Designing a minibinder for a putative endonuclease from Neisseriaceae

The target is a putative endonuclease from Neisseriaceae: MLAAEQLALFSLPAPESGGSWSVYLILCDNQSLYCGISNRPEARFAAHLSGKGARYTRIRKPLSMRLVYHELSHEHALRAEIRIKQLTAAQKQQLWQLLPNFQTA

The starting minibinder is: SVARELRRIGRRLDELDAAFDRMSVRAVRPRLDRINQHLIRVGMRATGADAETSAELTDRVDDLYDLLRERARQ

In silico complex, binder last:
Amino acid sequence: MLAAEQLALFSLPAPESGGSWSVYLILCDNQSLYCGISNRPEARFAAHLSGKGARYTRIRKPLSMRLVYHELSHEHALRAEIRIKQLTAAQKQQLWQLLPNFQTA
Amino acid sequence: SVARELRRIGRRLDELDAAFDRMSVRAVRPRLDRINQHLIRVGMRATGADAETSAELTDRVDDLYDLLRERARQ
């Protein structure tokens, strides 16, 4: 997980443990980054891959996932998701490049 | 209840999804915005299974915004 100083560069809150929720980014085949939250990120990524809500996944295909946060309360995850969705595409790409692959260390 | 409100939001999304292809961007946008605002408010109160449902509904809202954005580019 990124340090508070790195998150502050994007105006994102410092990590605060309190639950089981993760905030994720998914890189899609059109190079866009989709932000969501889950308490089971492996299963959530699998659901995105399987085309849950299939008519909407036909525009872009998920390729990989990285976590911005993990072990948050639901409320903190939701607030972080809102803030990440306000980032520009360029800022989300910069954030993505700092994140480790989904296999957390 | 939070669960009842989430089911109502889900039904409104189902209705919008079914009508999406025959609606204009101008017709869809305000309805999607109202659904999203309601979902954010309800999601802040959601716990347990309702929090999972809230997150799934948010993904559905975001999918519709993506489709709306793609249509607006045409």
């Amino acid at each position: 997980m990124l340090a508070a100083e790195q998150l502050a560069l994007f105006s994102l809150p410092a990590p605060e443990s309190g639950g089981s929720w993760s905030v994720y980014l998914i890189l899609c085949d059109n190079q866009s980054l989709y932000c969501g939250i889950s308490n089971r990120p492996e299963a959530r990524f699998a659901a995105h891959l399987s085309g849950k809500g299939a008519r909407y996944t036909r525009i872009r295909k998920p390729l990989s996932m990285r976590l911005v946060y993990h072990e948050l309360s639901h409320e903190h995850a939701l607030r972080a998701e809102i803030r990440i969705k306000q980032l520009t595409a360029a800022q989300k790409q910069q954030l993505w490049q700092l994140l480790p692959n989904f296999q957390t260390a | 209840s939070v669960a009842r409100e989430l089911r109502r939001i889900g039904r409104r999304l189902d209705e919008l999804d079914a009508a999406f292809d025959r609606m204009s961007v101008r017709a869809v946008r305000p309805r999607l915005d109202r659904i999203n605002q309601h979902l954010i408010r309800v999601g802040m109160r959601a716990t347990g299974a309702d929090a999972e449902t809230s997150a799934e509904l948010t993904d559905r809202v975001d999918d519709l915004y993506d489709l709306l954005r793609e249509r607006a580019r045409q």

Every structure and every verdict on binding here comes from a computed prediction, not a measurement.

The first variant changes the binder's aspartate 21 to glycine and alanine 51 to glutamate, which is predicted to leave a much weaker binder. In the parent sequence, meaning the best design so far, loop residue Asp21 forms a salt bridge with target Arg55, while Ala51 in helix 3 rests against target Trp21 and His74. The variant cannot be placed reliably on the target. Crowding a charged side chain into alanine's spot may be responsible, but the two mutations cannot be separated.

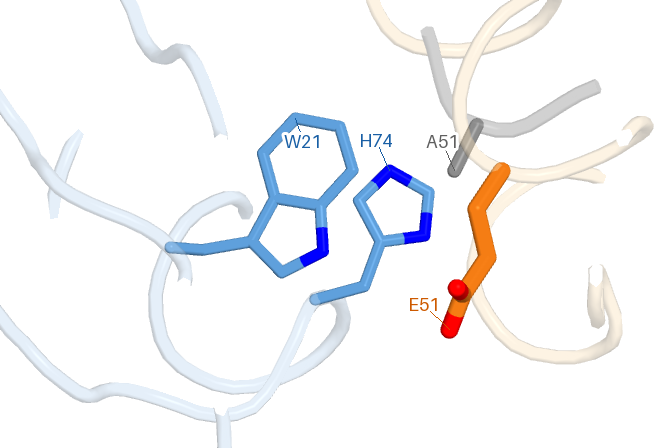
Alanine 51 to glutamate, with the old side chain in gray, the new one in orange, and target Trp21 and His74 in blue. In every panel, a dashed line is a polar contact in that particular model; the discussion ignores those that don't recur across predictions.

Given glycine 43 to alanine, the next variant is expected to surpass the parent sequence in binding. Gly43, in helix 2, only grazes target His74 and Leu78, whereas alanine's methyl group settles against Leu78. That hydrophobic contact plausibly explains the gain, perhaps helped by alanine's greater preference for helices. Ala43 is carried forward.

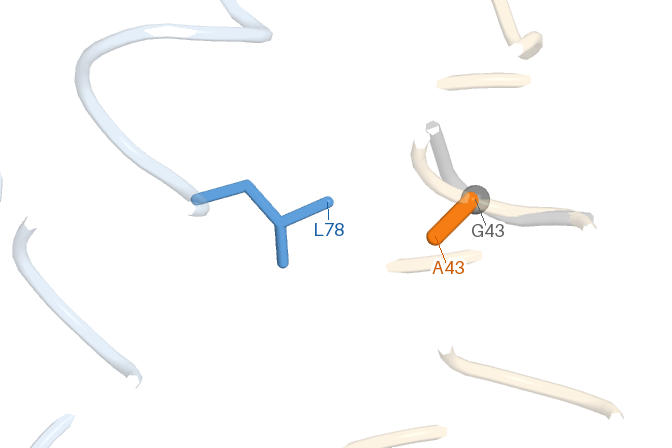
Glycine 43 to alanine, beside target Leu78.

Changing arginine 60 to glutamate reduces predicted binding. The binder's Arg60, in helix 3, has no steady partner, and glutamate gains a salt bridge to target Arg55. However, binder Asp17 loses its backbone hydrogen bond with that same arginine, and binder Met44 loses touch with target Arg79, among other shifts. The new charge pair may cost more than it brings, and it is dropped.

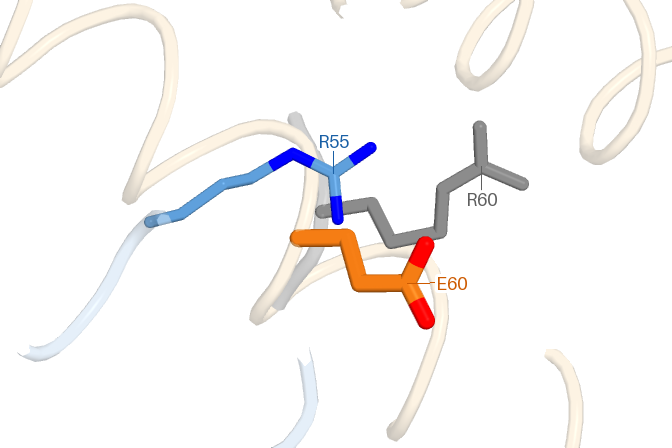
Arginine 60 to glutamate, with target Arg55.

With methionine 44 to phenylalanine and alanine 55 to serine, computed affinity increases. In helix 2, Met44 lies against target Leu78 and Arg79, and the aromatic ring extends that footprint to Glu75 and Ile82. In helix 3, Ser55 keeps alanine's contact with target Trp21, adds Ile37 and hydrogen bonds to target Arg44. Broader packing and the new hydroxyl could each contribute, and both mutations join the parent sequence.

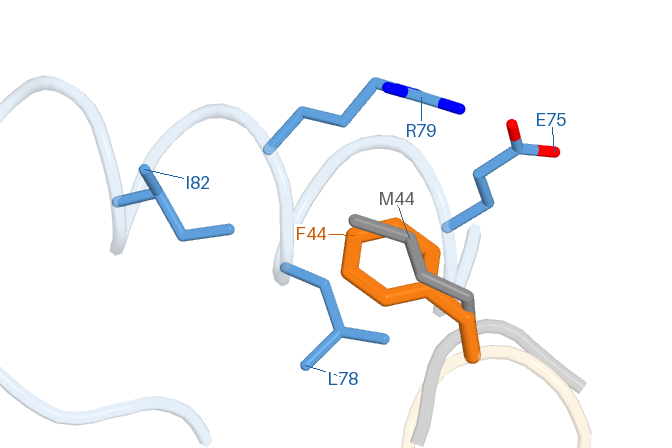
Methionine 44 to phenylalanine, among target Glu75, Leu78, Arg79 and Ile82.

The variant with phenylalanine 44 to arginine and alanine 46 to proline is predicted to bind far worse. No dependable complex emerges, so the old contacts are the only guide. Arginine would put a positive charge where the ring meets target Leu78, Arg79 and Ile82, and proline could disrupt the backbone hydrogen bond between loop residue Ala46 and target His74. Neither is kept.

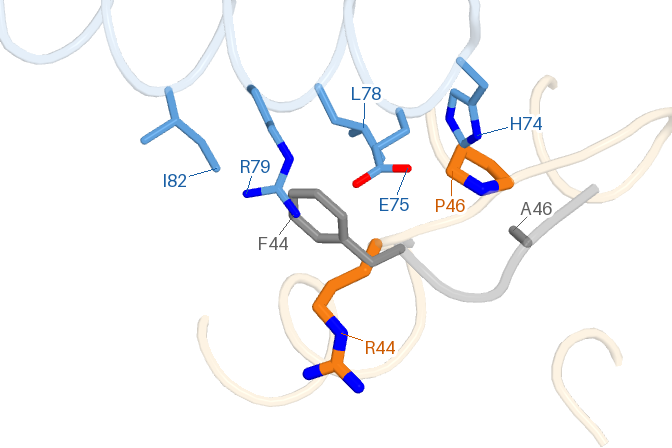
Phenylalanine 44 to arginine and alanine 46 to proline, laid onto the parent's pose near target His74, Leu78, Arg79 and Ile82.

Switching aspartate 66 to isoleucine is expected to make a weaker binder. This helix 3 position still touches target Arg60 and now reaches Tyr56, but its salt bridge with the arginine is gone, as are hydrogen bonds from binder Glu52 and Asp62. Hydrophobic contact seems a poor trade for charge pairing here, so Asp66 stays.

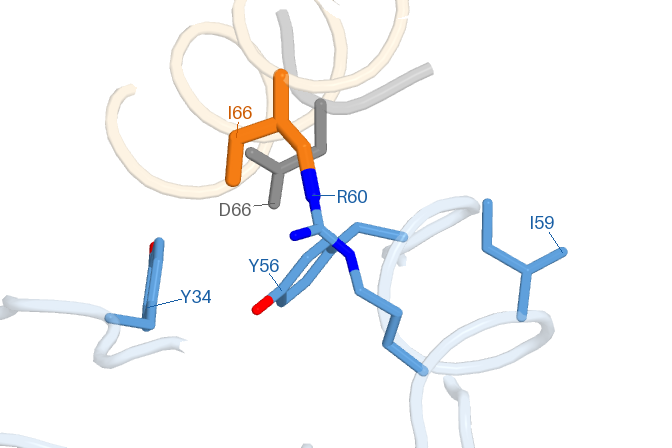
Aspartate 66 to isoleucine, with target Tyr34, Tyr56, Ile59 and Arg60.

Given alanine 51 to phenylalanine and threonine 58 to glutamate, predicted binding falls far short of the parent sequence. The variant has no trustworthy bound position and is set aside. A large ring may not fit where Ala51 meets target Trp21 and His74. Thr58 only skims target Tyr34, Glu81 and Lys85, and a glutamate there might be repelled by Glu81.

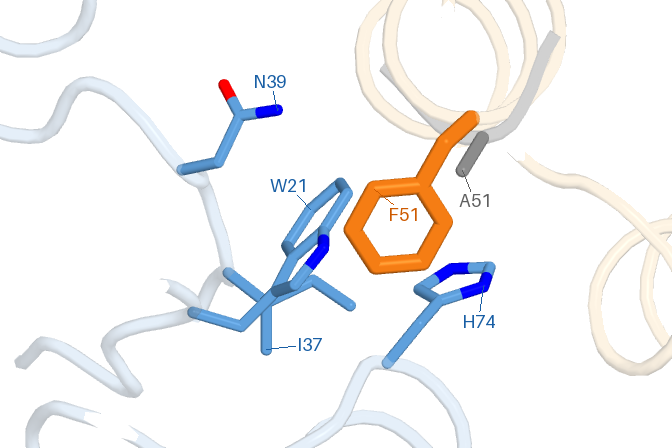
Alanine 51 to phenylalanine, laid onto the parent's pose beside target Trp21, Ile37, Asn39 and His74.

The joint effect of serine 54 to glutamine and aspartate 59 to tyrosine, both in helix 3, is to reduce modelled binding. Gln54 hydrogen bonds to target His74, which serine hardly reaches. Tyr59 still lies against target Tyr34 and His48, but gives up aspartate's hydrogen bonds to them and its salt bridge with target Arg44. Losing that polar network probably outweighs the new bond, and the parent sequence stands.

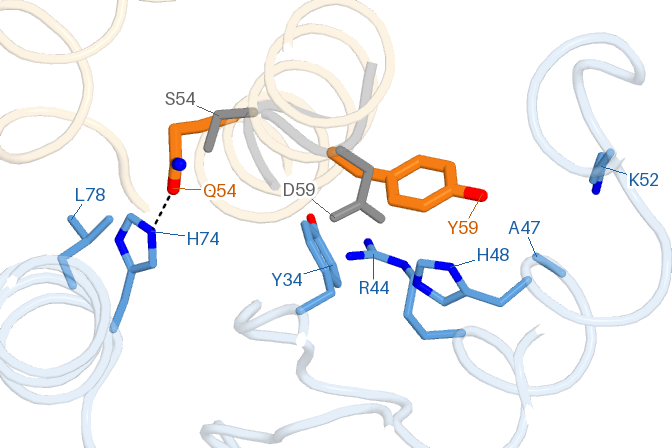
Serine 54 to glutamine and aspartate 59 to tyrosine, with target residues including Tyr34, Arg44, His48 and His74.

After aspartate 62 to serine, predicted affinity decreases sharply. Asp62, in helix 3, sits near the like charge of target Glu81, but it also packs against and hydrogen bonds to target Tyr34 and forms a salt bridge with Lys85. Serine manages only a hydrogen bond to Lys85. The aspartate's interactions appear to be worth much more than any relief from repulsion, so it remains.

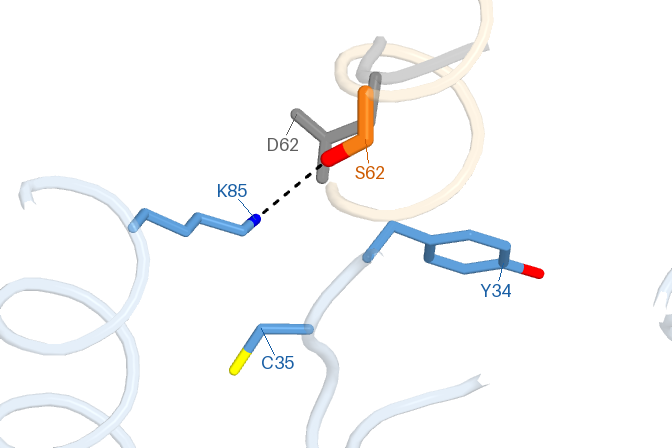
Aspartate 62 to serine, near target Tyr34, Cys35 and Lys85.

The variant with aspartate 21 to tyrosine and glutamate 56 to arginine is predicted to bind about as well as the parent sequence. Tyr21 gives up the salt bridge to target Arg55 and finds no lasting replacement, while position 56 in helix 3 only brushes target Arg44 with either side chain. The Asp21 bridge thus looks dispensable, which casts more suspicion on Glu51 in the first variant, although glycine could also have loosened the loop. Neither mutation is adopted.

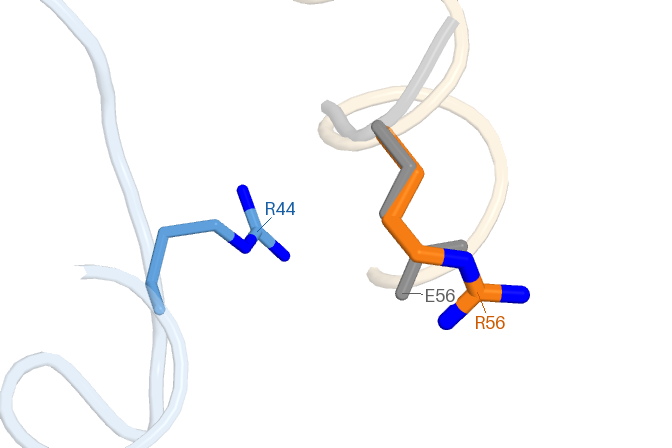
Glutamate 56 to arginine, with target Arg44.

Changing threonine 58 to proline and leucine 64 to threonine is expected to leave a much weaker binder. Position 58 remains at the fringe of target Tyr34, Glu81 and Lys85, but proline within helix 3 could distort the backbone. Thr64 loses leucine's contact with target Tyr56, and binder Asp62 loses its hydrogen bond to target Tyr34. Either mutation could be to blame, and both are discarded.

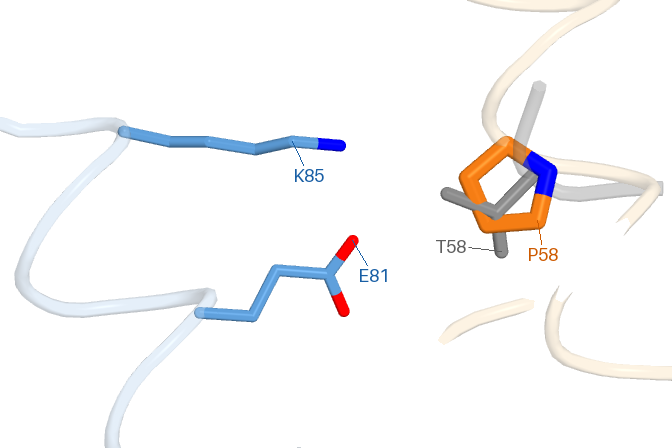
Threonine 58 to proline, near target Glu81 and Lys85.

Given alanine 46 to asparagine, the variant is expected to fall far short of the parent sequence. Asparagine still touches target His74, but the loop's backbone hydrogen bond to it disappears. This suggests that the loop's exact geometry matters, although the contacts hardly account for so large a drop. Ala46 stays.

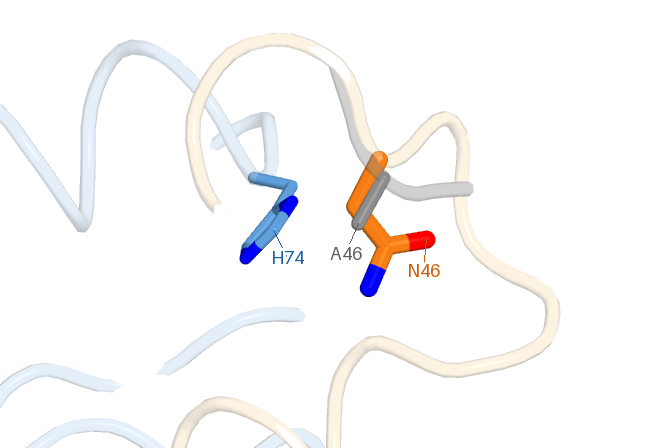
Alanine 46 to asparagine, beside target His74.

Mutating alanine 43 to leucine improves predicted binding. The partner is still target Leu78, which a larger hydrophobic side chain can presumably cover more fully. Over on helix 3, Asp59 gains a hydrogen bond to target Tyr24 and Asp63 a salt bridge to target Lys52, so some of the benefit may come from how the whole binder sits. Leu43 enters the parent sequence.

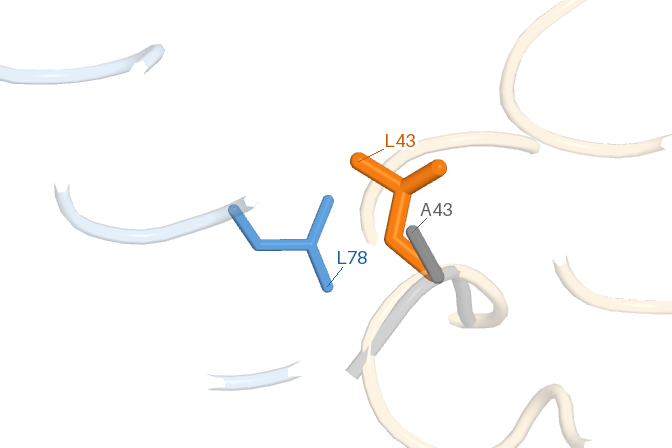
Alanine 43 to leucine, beside target Leu78.

Following leucine 43 to glycine, computed affinity drops steeply. Without a side chain, the position makes only glancing contact with target His74 and Leu78, and binder Glu52 loses some of its interactions too. This agrees with the earlier steps: leucine is favored over alanine, and alanine over glycine, probably through packing against Leu78. Leu43 is retained.

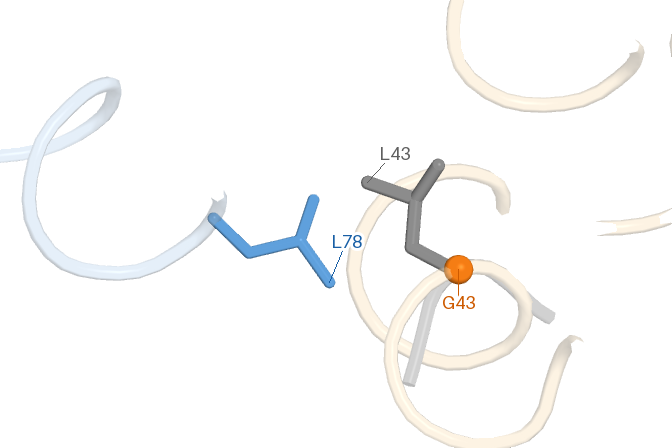
Leucine 43 to glycine, beside target Leu78.

The phenylalanine 44 to glutamate variant is predicted to bind far worse. It has no reliable docked arrangement and is rejected. The likely problem is that a charged group replaces the ring covering target Leu78 and Ile82, close to the like charge of Glu75. The chance to pair with target Arg79 apparently does not compensate.

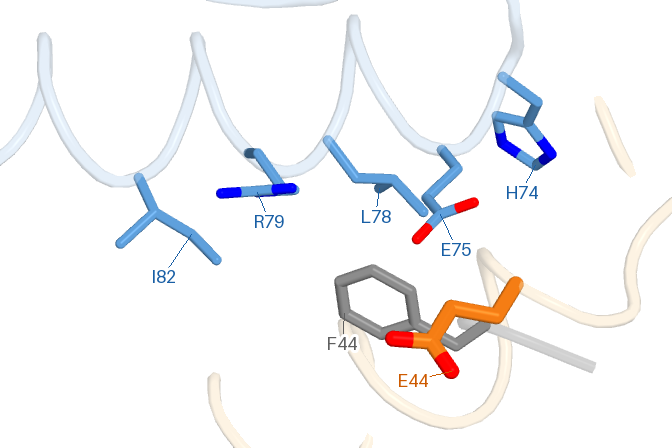
Phenylalanine 44 to glutamate, with target His74, Glu75, Leu78, Arg79 and Ile82.

Reverting phenylalanine 44 to methionine is expected to give a much weaker binder. Because Ser55 stays in place, this variant isolates the value of the ring, whose reach across target Glu75, Leu78, Arg79 and Ile82 a flexible chain may not match. No convincing complex is modelled, even though earlier designs dock with Met44, and the contacts do not explain that difference. Phe44 is kept.

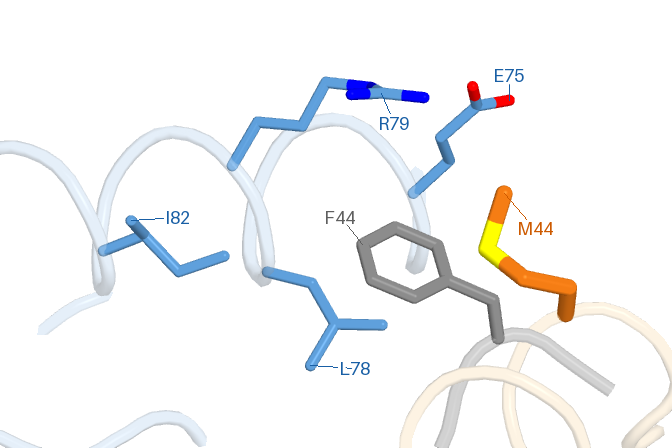
Phenylalanine 44 to methionine, with target Glu75, Leu78, Arg79 and Ile82.

Given leucine 43 to asparagine and aspartate 59 to leucine, predicted binding falls far below that of the parent sequence. Asn43 still meets target Leu78, but offers it a polar amide. Leu59 lies against target Arg44 and His48 without aspartate's salt bridge or its hydrogen bonds to Tyr24, Tyr34 and His48. Binder Asp17, Phe20 and Asp21 also lose interactions with target Arg55. Each mutation looks mismatched to its surroundings, though their shares of the loss are unknown, and neither is carried forward.

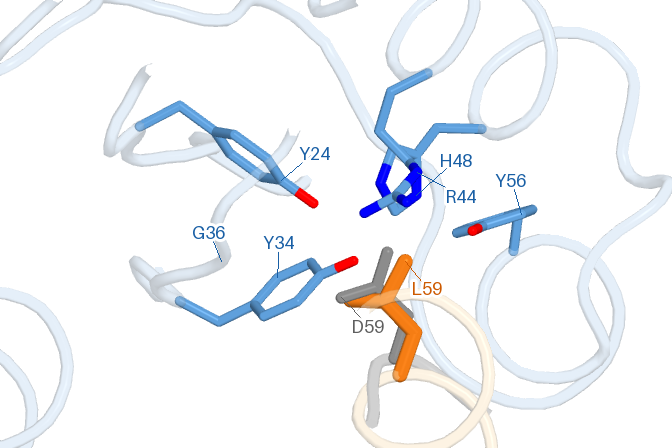
Aspartate 59 to leucine, among target residues including Tyr24, Tyr34, Arg44 and His48.

The best design overall carries glycine 43 to leucine, methionine 44 to phenylalanine and alanine 55 to serine. It is predicted to bind far better than the starting design, with a confidently modelled interface.

Its sequence is: SVARELRRIGRRLDELDAAFDRMSVRAVRPRLDRINQHLIRVLFRATGADAETSSELTDRVDDLYDLLRERARQ

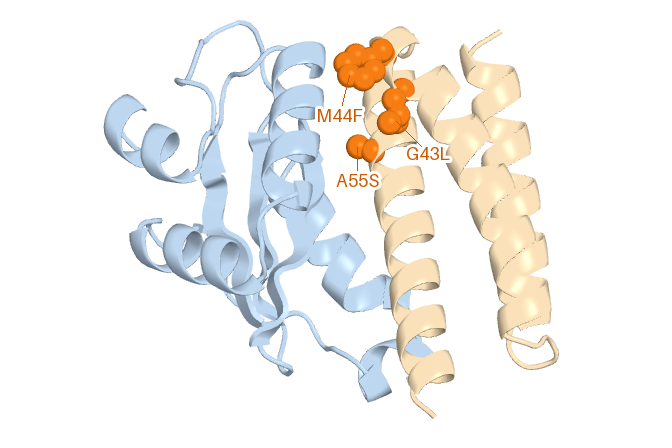
The final complex, with the target in pale blue, the binder in pale orange and the side chains that differ from the start as orange spheres.

For this target, the predictions favor substantial hydrophobic side chains on binder helix 2: leucine at 43 against target Leu78, and phenylalanine at 44 reaching across to target Ile82. Just beyond them, they favor keeping alanine at 46, whose backbone bonds to target His74, and small residues at 51 and 55 against target Trp21. Ser55 adds hydrogen bonds to target Arg44 and the Ile37 backbone, though its contribution is never tested alone.

Along helix 3, the predictions favor acidic side chains facing the target's basic and polar groups. Binder Asp62 pairs with target Lys85 and Tyr34, and binder Asp66 with target Arg60, each supported by a single mutation. Binder Asp59 links target Tyr24, Tyr34, Arg44 and His48, and both double mutants that replace it fare worse. Binder Glu52 also engages target Ser38, Asn39, Arg40 and Arg44, but is never varied.

The predictions argue against shrinking position 43, putting a charge or methionine at 44, and trading the paired aspartates of helix 3 for uncharged residues. Bulky side chains at 51 and prolines at 46 or 58 also look risky, on the evidence of double mutants only. A new salt bridge or hydrogen bond is no guarantee of better predicted binding, and has to be weighed against the contacts lost along with it.